Mutations in a minibinder against an alphaproteobacterial acyltransferase

The target is an acyltransferase from Alphaproteobacteria, possibly a single domain of it.

Target sequence: MLNEFVHIWGGGGVEIGTDTLIAAHVVITSVTHDVNGLSENRLYRDTIIRQPVLIGSNVWVGSNAVILPGVTIGDGSVIAAGAVVTRDVAPRTLVAGVPARFVRTLGASRTLPSDTCSCR

Starting binder sequence: MIRIEPIDPEDADDPYAPHQVTVSGPDGPRRRDIAIGMMLARSLAMMMRQAGRPARIEARTDEDGNLIIRVQ

Modelled complex:
């Protein structure tokens, strides 16, 4: 894996699980500003919202994806290239687009009845 | 696991503040996670330098076997 530039705003904290792939030109931010700052007569740069970003294990974050503050990405999920993730992503889920939307569940588990019995 | 956070919590709103990258795991940091952690540390250093700030990357292993990468 070649190291590519990734932009990280870590002020709210960022955690990334094991075996997760982060592709080139990904933006991860745990800090943003309050769009309602004008109603309080404040400059946007004087408003700070910190919300951690939690990326699970064995996640594939595609090139040029953007992960916004407060997002949790469940284990085994794929963030399509160029997606802007504004909401939590369930485990083993592919999301894509701007804003990112559910595409499909990944790695469907098939449990045979014998796998649930310990009497053998 | 990789954790990224400002070294000083009061700098939370400054993307160019010094940061620490911690790489950990139940059996110590995995090679793949170390590579990602170092890549993220380089990206943080580049952000600081683009803002006109000095940036050095210093890595060490703590007593628990975790890799601690400081960018400052």
């Amino acid at each position: 894996m070649l190291n590519e530039f990734v932009h990280i705003w870590g002020g709210g904290g960022v955690e990334i699980g094991t075996d997760t792939l982060i592709a080139a030109h990904v933006v991860i931010t745990s800090v943003t500003h309050d769009v309602n700052g004008l109603s309080e007569n404040r400059l946007y740069r004087d408003t700070i919202i910190r919300q951690p970003v939690l990326i699970g294990s064995n996640v594939w974050v595609g090139s040029n994806a953007v992960i916004l503050p407060g997002v949790t990405i469940g284990d085994g999920s794929v963030i399509a290239a160029g997606a802007v993730v504004t909401r939590d992503v369930a485990p083993r889920t592919l999301v894509a687009g701007v804003p990112a939307r559910f595409v499909r569940t990944l790695g469907a588990s098939r449990t045979l009845p014998s796998d649930t019995c310990s009497c053998r | 696991m990789i954790r990224i956070e400002p070294i000083d919590p009061e700098d939370a709103d400054d993307p160019y503040a010094p940061h620490q990258v911690t790489v950990s795991g139940p059996d110590g940091p995995r090679r793949r996670d170390i590579a990602i952690g170092m890549m993220l540390a380089r990206s943080l250093a580049m952000m600081m330098r683009q803002a006109g700030r000095p940036a050095r990357i210093e890595a060490r292993t703590d007593e628990d076997g975790n890799l601690i990468i400081r960018v400052q």

All structures and mutation effects described here are computed predictions rather than measurements.

Variant 1. Binder loop residue P15 rests against target W9, while S43, in the first helix, touches target F5 and V6 and hydrogen-bonds to the V6 backbone. When P15A and S43D are applied, modelled contact with the target should weaken. The complex is too uncertain to assign new contacts. A charged aspartate may suit this nonpolar patch poorly, but the two effects cannot be separated. The starting design remains the current lead.

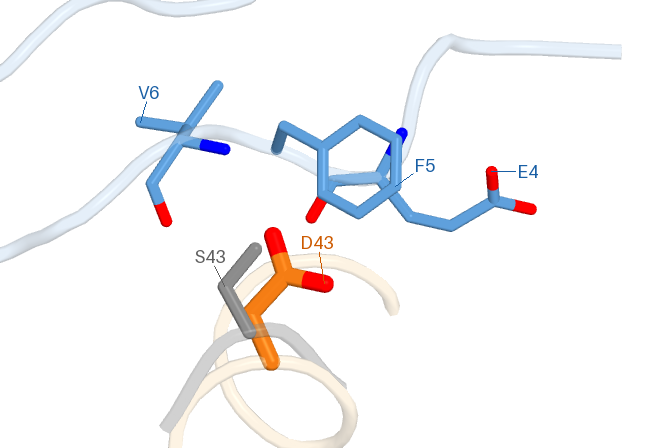
S43D beside target E4, F5 and V6, with the old side chain gray, the new one orange and target residues blue. Throughout, dashed lines are the polar contacts of just the one model drawn; some don't hold up in repeat predictions, and the text doesn't count them.

Variant 2. In the first helix, D33 touches target T18 and hydrogen-bonds to the D19 backbone, and I36 lies against target M1. After D33E and I36F, the binder is predicted to bind more loosely. E33 keeps T18 but loses the hydrogen bond, and F36 meets target I16 and I22 instead. Binder M39 and S43 also lose packing around target F5 and V6, suggesting that the larger side chains displace the helix. Neither mutation is kept.

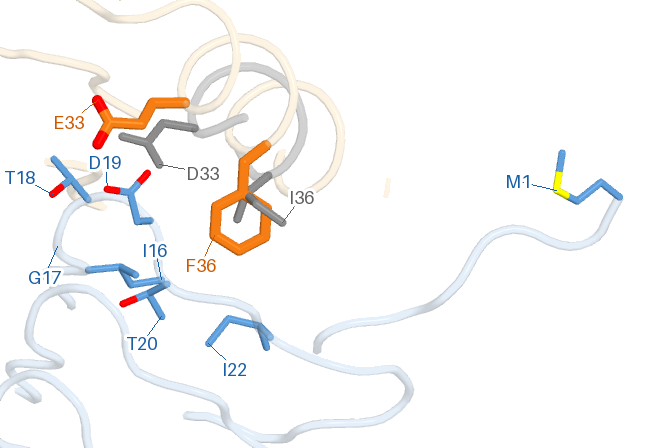
D33E and I36F among target M1, I16, T18, D19 and I22.

Variant 3. E5, on the binder's first strand, only grazes target G10. The E5R variant is predicted to be a stronger binder than the current lead. R5 lies against target G13 and forms a salt bridge with target E15. Replacing a negative charge with a positive one near that glutamate plausibly explains the gain. E5R is carried forward.

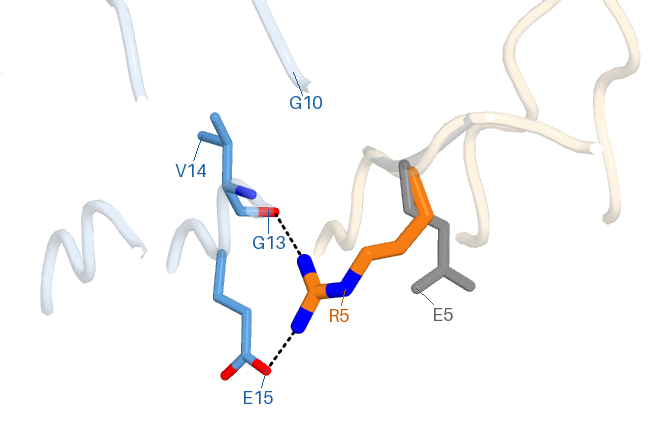
E5R with target G10, G13, V14 and E15.

Variant 4. S43N replaces the helix serine that sits against target V6 and hydrogen-bonds to its backbone. The mutation is predicted to lower affinity. N43 loses the bond and only brushes target E4 and V6, while binder M39 and M47 lose contact with target V6 and I8, respectively. Asparagine is probably too large for this close approach, and the current lead stands.

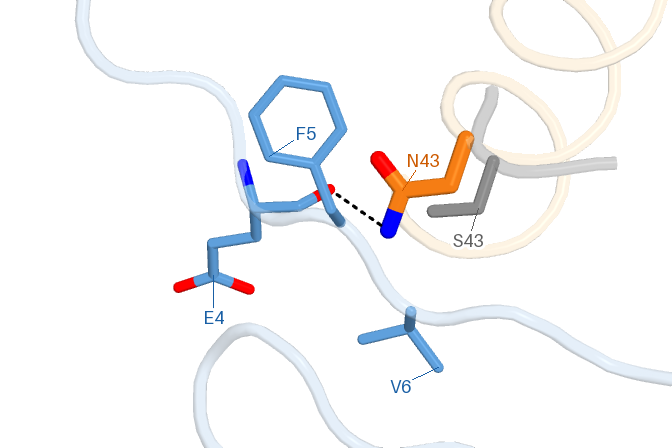
S43N next to target E4, F5 and V6.

Variant 5. Binder loop residue R30 forms a salt bridge with target D19. With R30E, the binder is expected to be a much weaker hit than the current lead. E30 makes only marginal contact with target T18. The reversal removes the salt bridge and brings a negative charge toward the aspartate, which likely accounts for the large loss. R30 stays.

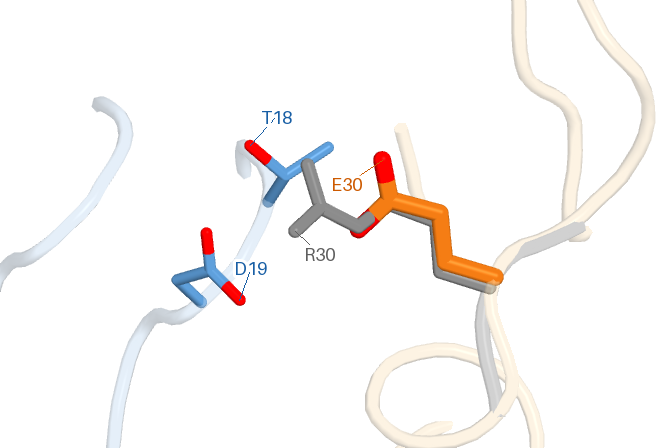
R30E near target T18 and D19.

Variant 6. S43A removes the hydroxyl through which the binder's serine bonds to the backbone of target V6. When it is applied, contact with the target is expected to weaken. A43 still touches V6, but the hydrogen bond is gone and binder L40 loses its own V6 contact. Together with S43N, this suggests that the position needs both small size and a well-placed hydrogen-bond donor. Serine is retained.

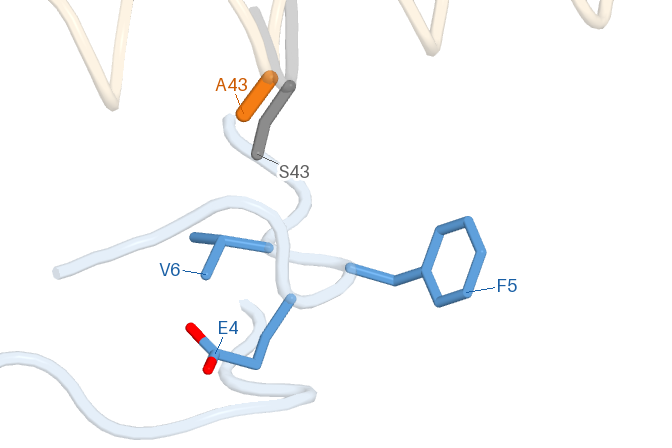
S43A beside target E4, F5 and V6.

Variant 7. Loop residue P15 lies against target W9, and helix residue I36 now has only a glancing contact with target T20. After P15Q and I36T, the binder is predicted to bind much more tightly. Q15 still meets W9 and T36 still skims T20, so the contacts do not explain the gain. A more flexible loop or a more polar helix edge might help, but neither mutation can take the credit alone. Both join E5R in the current lead.

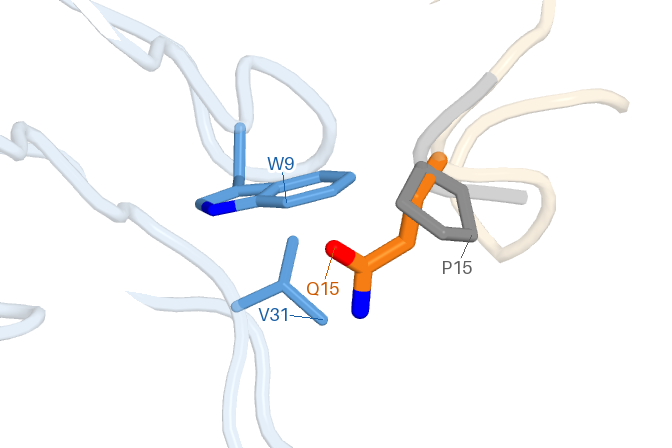
P15Q with target W9 and V31.

Variant 8. I2, on the first strand, makes a backbone hydrogen bond with target I16, and R30 touches target T18 while pairing with D19. The variant combining I2M and R30K is predicted to bind about as well as the current lead. M2 keeps the backbone bond and adds packing against I16, and K30 keeps the salt bridge but loses T18. Binder I4, M39 and L40 each give up a contact. Preserving the strand pairing and positive charge appears sufficient, but the pair is not adopted.

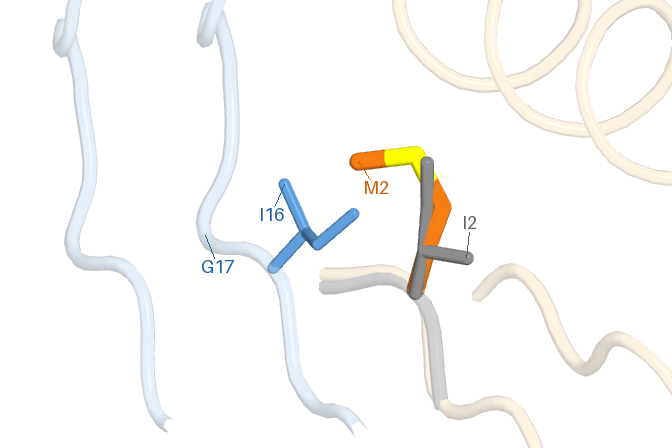
I2M alongside target I16 and G17.

Variant 9. H19, on the binder's second strand, brushes target G10 and G11, and helix residue R32 forms a salt bridge with target D19. Together, H19N and R32N are predicted to preserve affinity. N19 still grazes G10, N32 hydrogen-bonds to target D19, and binder M39 loses contact with target E4. A neutral donor may be enough at position 32 while R30 supplies positive charge. The current lead is unchanged.

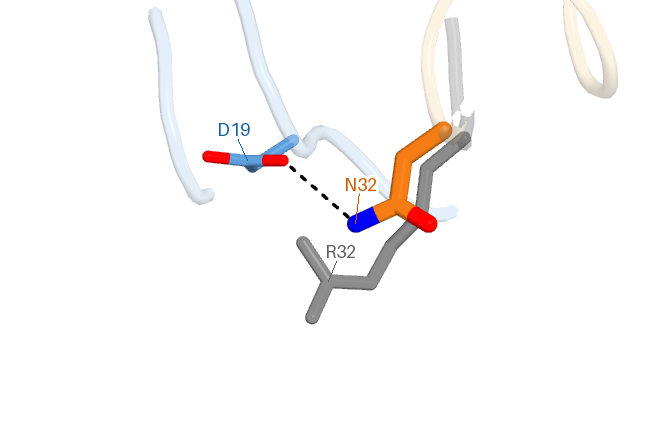
R32N and target D19.

Variant 10. A59, on the binder's third strand, has no consistent contact with the target. With A59P, the binder is expected to be a hit comparable to the current lead. P59 also stays out of the interface, which probably explains the lack of effect, although proline often disturbs strands. The mutation is not kept.

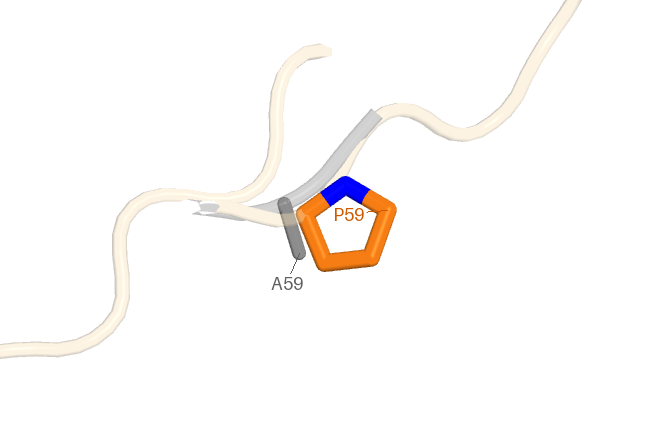
A59P, with no target residue close enough to draw.

Variant 11. I2F puts an aromatic ring on the strand residue whose backbone bonds to target I16. When it is applied, modelled contact with the target should weaken sharply. F2 keeps that bond and packs against target I16 and G17, while binder I4 and Q50 gain contacts with target I16 and F5, respectively. However, binder D33 loses its hydrogen bond to the target D19 backbone, and M39 leaves target E4 and V6. The rigid ring may shift the helix in a way that flexible methionine does not. I2 stays.

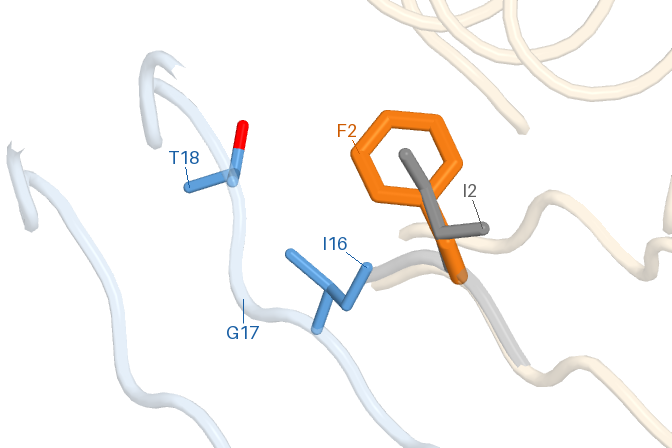
I2F against target I16, G17 and T18.

Variant 12. The binder's M1 lightly touches target E15, I16 and T18, and loop residue Q15 rests on target W9. After M1S and Q15E, the binder is expected to bind more loosely. S1 still skims I16 and T18, and the new glutamate still meets W9, so the contacts offer little explanation. Added negative charge beside the tryptophan could be unfavorable, but the serine may also contribute. Both mutations are dropped.

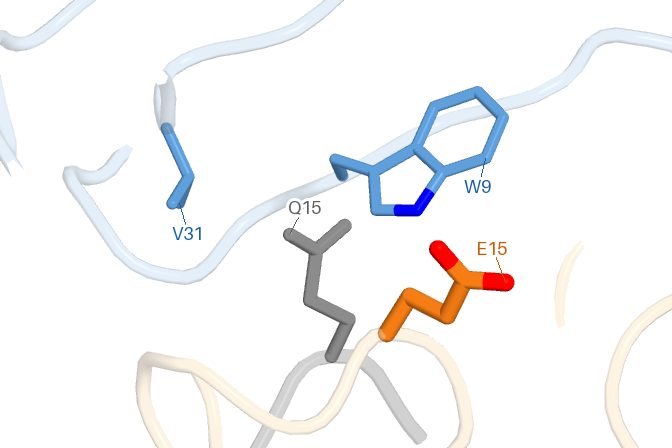
Q15E with target W9 and V31.

Variant 13. R30 contacts target T18 and pairs with D19, while helix residue L44 packs against target I8. The variant carrying R30E and L44K is predicted to be a far weaker binder than the current lead. E30 loses the salt bridge and scarcely reaches T18, and K44 trades nonpolar packing for a hydrogen bond to the I8 backbone. R30E alone caused a large predicted loss in variant 5, so it could explain this result, leaving the effect of L44K unknown. Neither is kept.

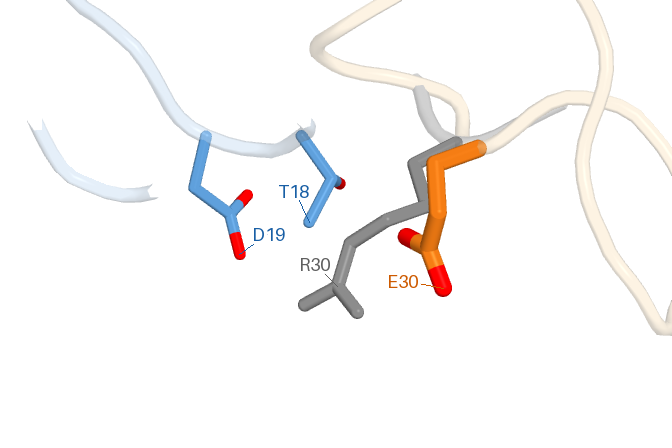
R30E beside target T18 and D19.

Variant 14. T22I changes a second-strand residue that makes no lasting target contact. It is predicted to leave affinity about the same. The new isoleucine makes none either. Binder R3 loses its salt bridge with target E15, which hints that this bridge is dispensable here. The current lead stands.

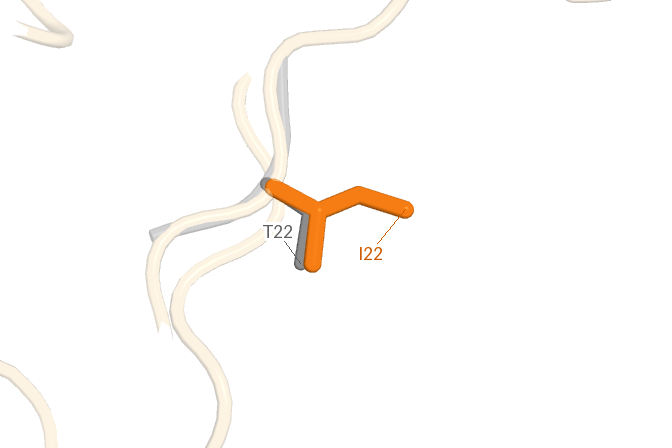
T22I, with no target residue near enough to show.

Variant 15. Loop residue A12 nestles against target G11 and R50. Helix residue D33 touches target T18 and bonds to the D19 backbone, despite lying near that residue's negative charge. With A12P and D33E, the binder is expected to be a much weaker hit than the current lead. E33 retains these interactions, but P12 loses both contacts and only brushes target I48. Binder P6 and R30 also lose target G10 and T18, respectively. Proline may distort the loop, although D33E appears in another weakened pair and cannot be cleared. Both are discarded.

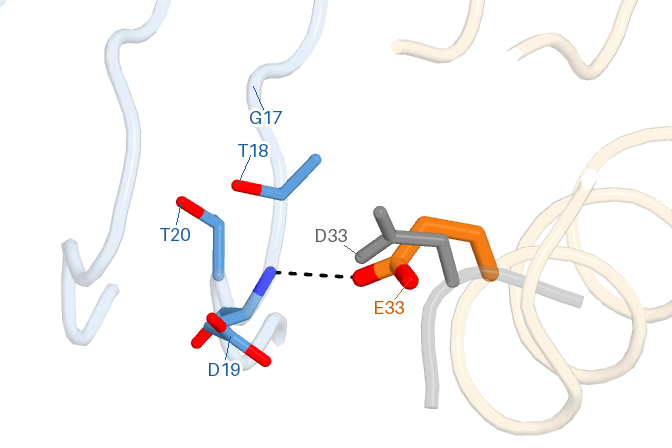
D33E among target G17, T18, D19 and T20.

Variant 16. Loop residue D13 touches target I48 and forms a salt bridge with R50, while helix residue M47 covers target F5, H7 and I8. When D13Y and M47R are applied, contact with the target is predicted to weaken. Y13 keeps I48 but loses the bridge. R47 touches and hydrogen-bonds to H7 but leaves F5 and I8, and binder L44 also loses I8. Either the missing charge pair or the reduced nonpolar packing could be responsible, and neither mutation is carried forward.

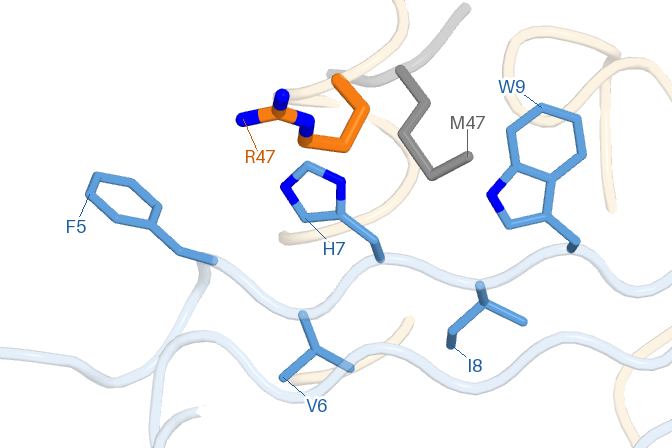
M47R with target F5, H7 and I8.

The best design overall is variant 7, which carries E5R, P15Q and I36T. Its interface is modelled with confidence, and it is predicted to bind much better than the starting design.

Final binder sequence: MIRIRPIDPEDADDQYAPHQVTVSGPDGPRRRDIATGMMLARSLAMMMRQAGRPARIEARTDEDGNLIIRVQ

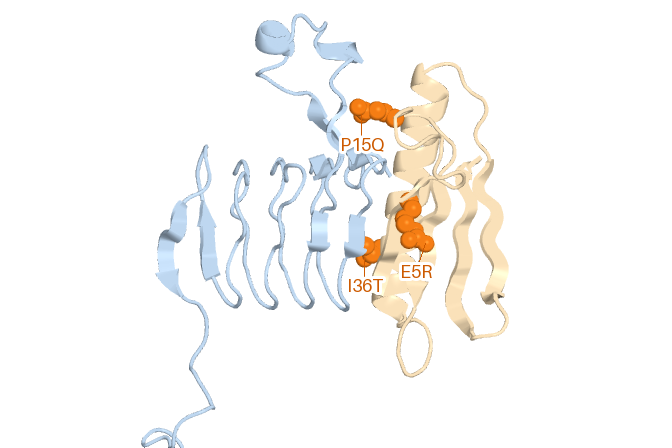
The final complex, with the target pale blue, the binder pale orange and side chains that differ from the start shown as orange spheres.

The predictions favor a binder that pairs its first strand with the target and lays a helix across target F5 to I8. Binder I2 and I4 bond to the backbones of target I16 and V14, and position 2 favors isoleucine, or perhaps methionine, over phenylalanine. On the helix, M39, L40, L44, M46 and M47 supply nonpolar packing. Serine is preferred at 43, where it fits closely and bonds to the target V6 backbone.

Around that core, the predictions favor arginine or lysine at binder position 30, facing target D19, while position 32 appears to accept a neutral donor. Arginine is preferred to glutamate at 5, although its bridge to target E15 is not among the final model's main contacts. That model also pairs binder D13 with target R50 and binder R42 with target E4. Q15 and T36 are best kept together, since their benefit is known only as a pair.

The clearest things to avoid are glutamate at binder position 30, phenylalanine at 2, and alanine or asparagine at 43. Proline at 12, glutamate at 15 or 33, and the loss of D13 or M47 are suspect, but the evidence against them comes only from paired mutations.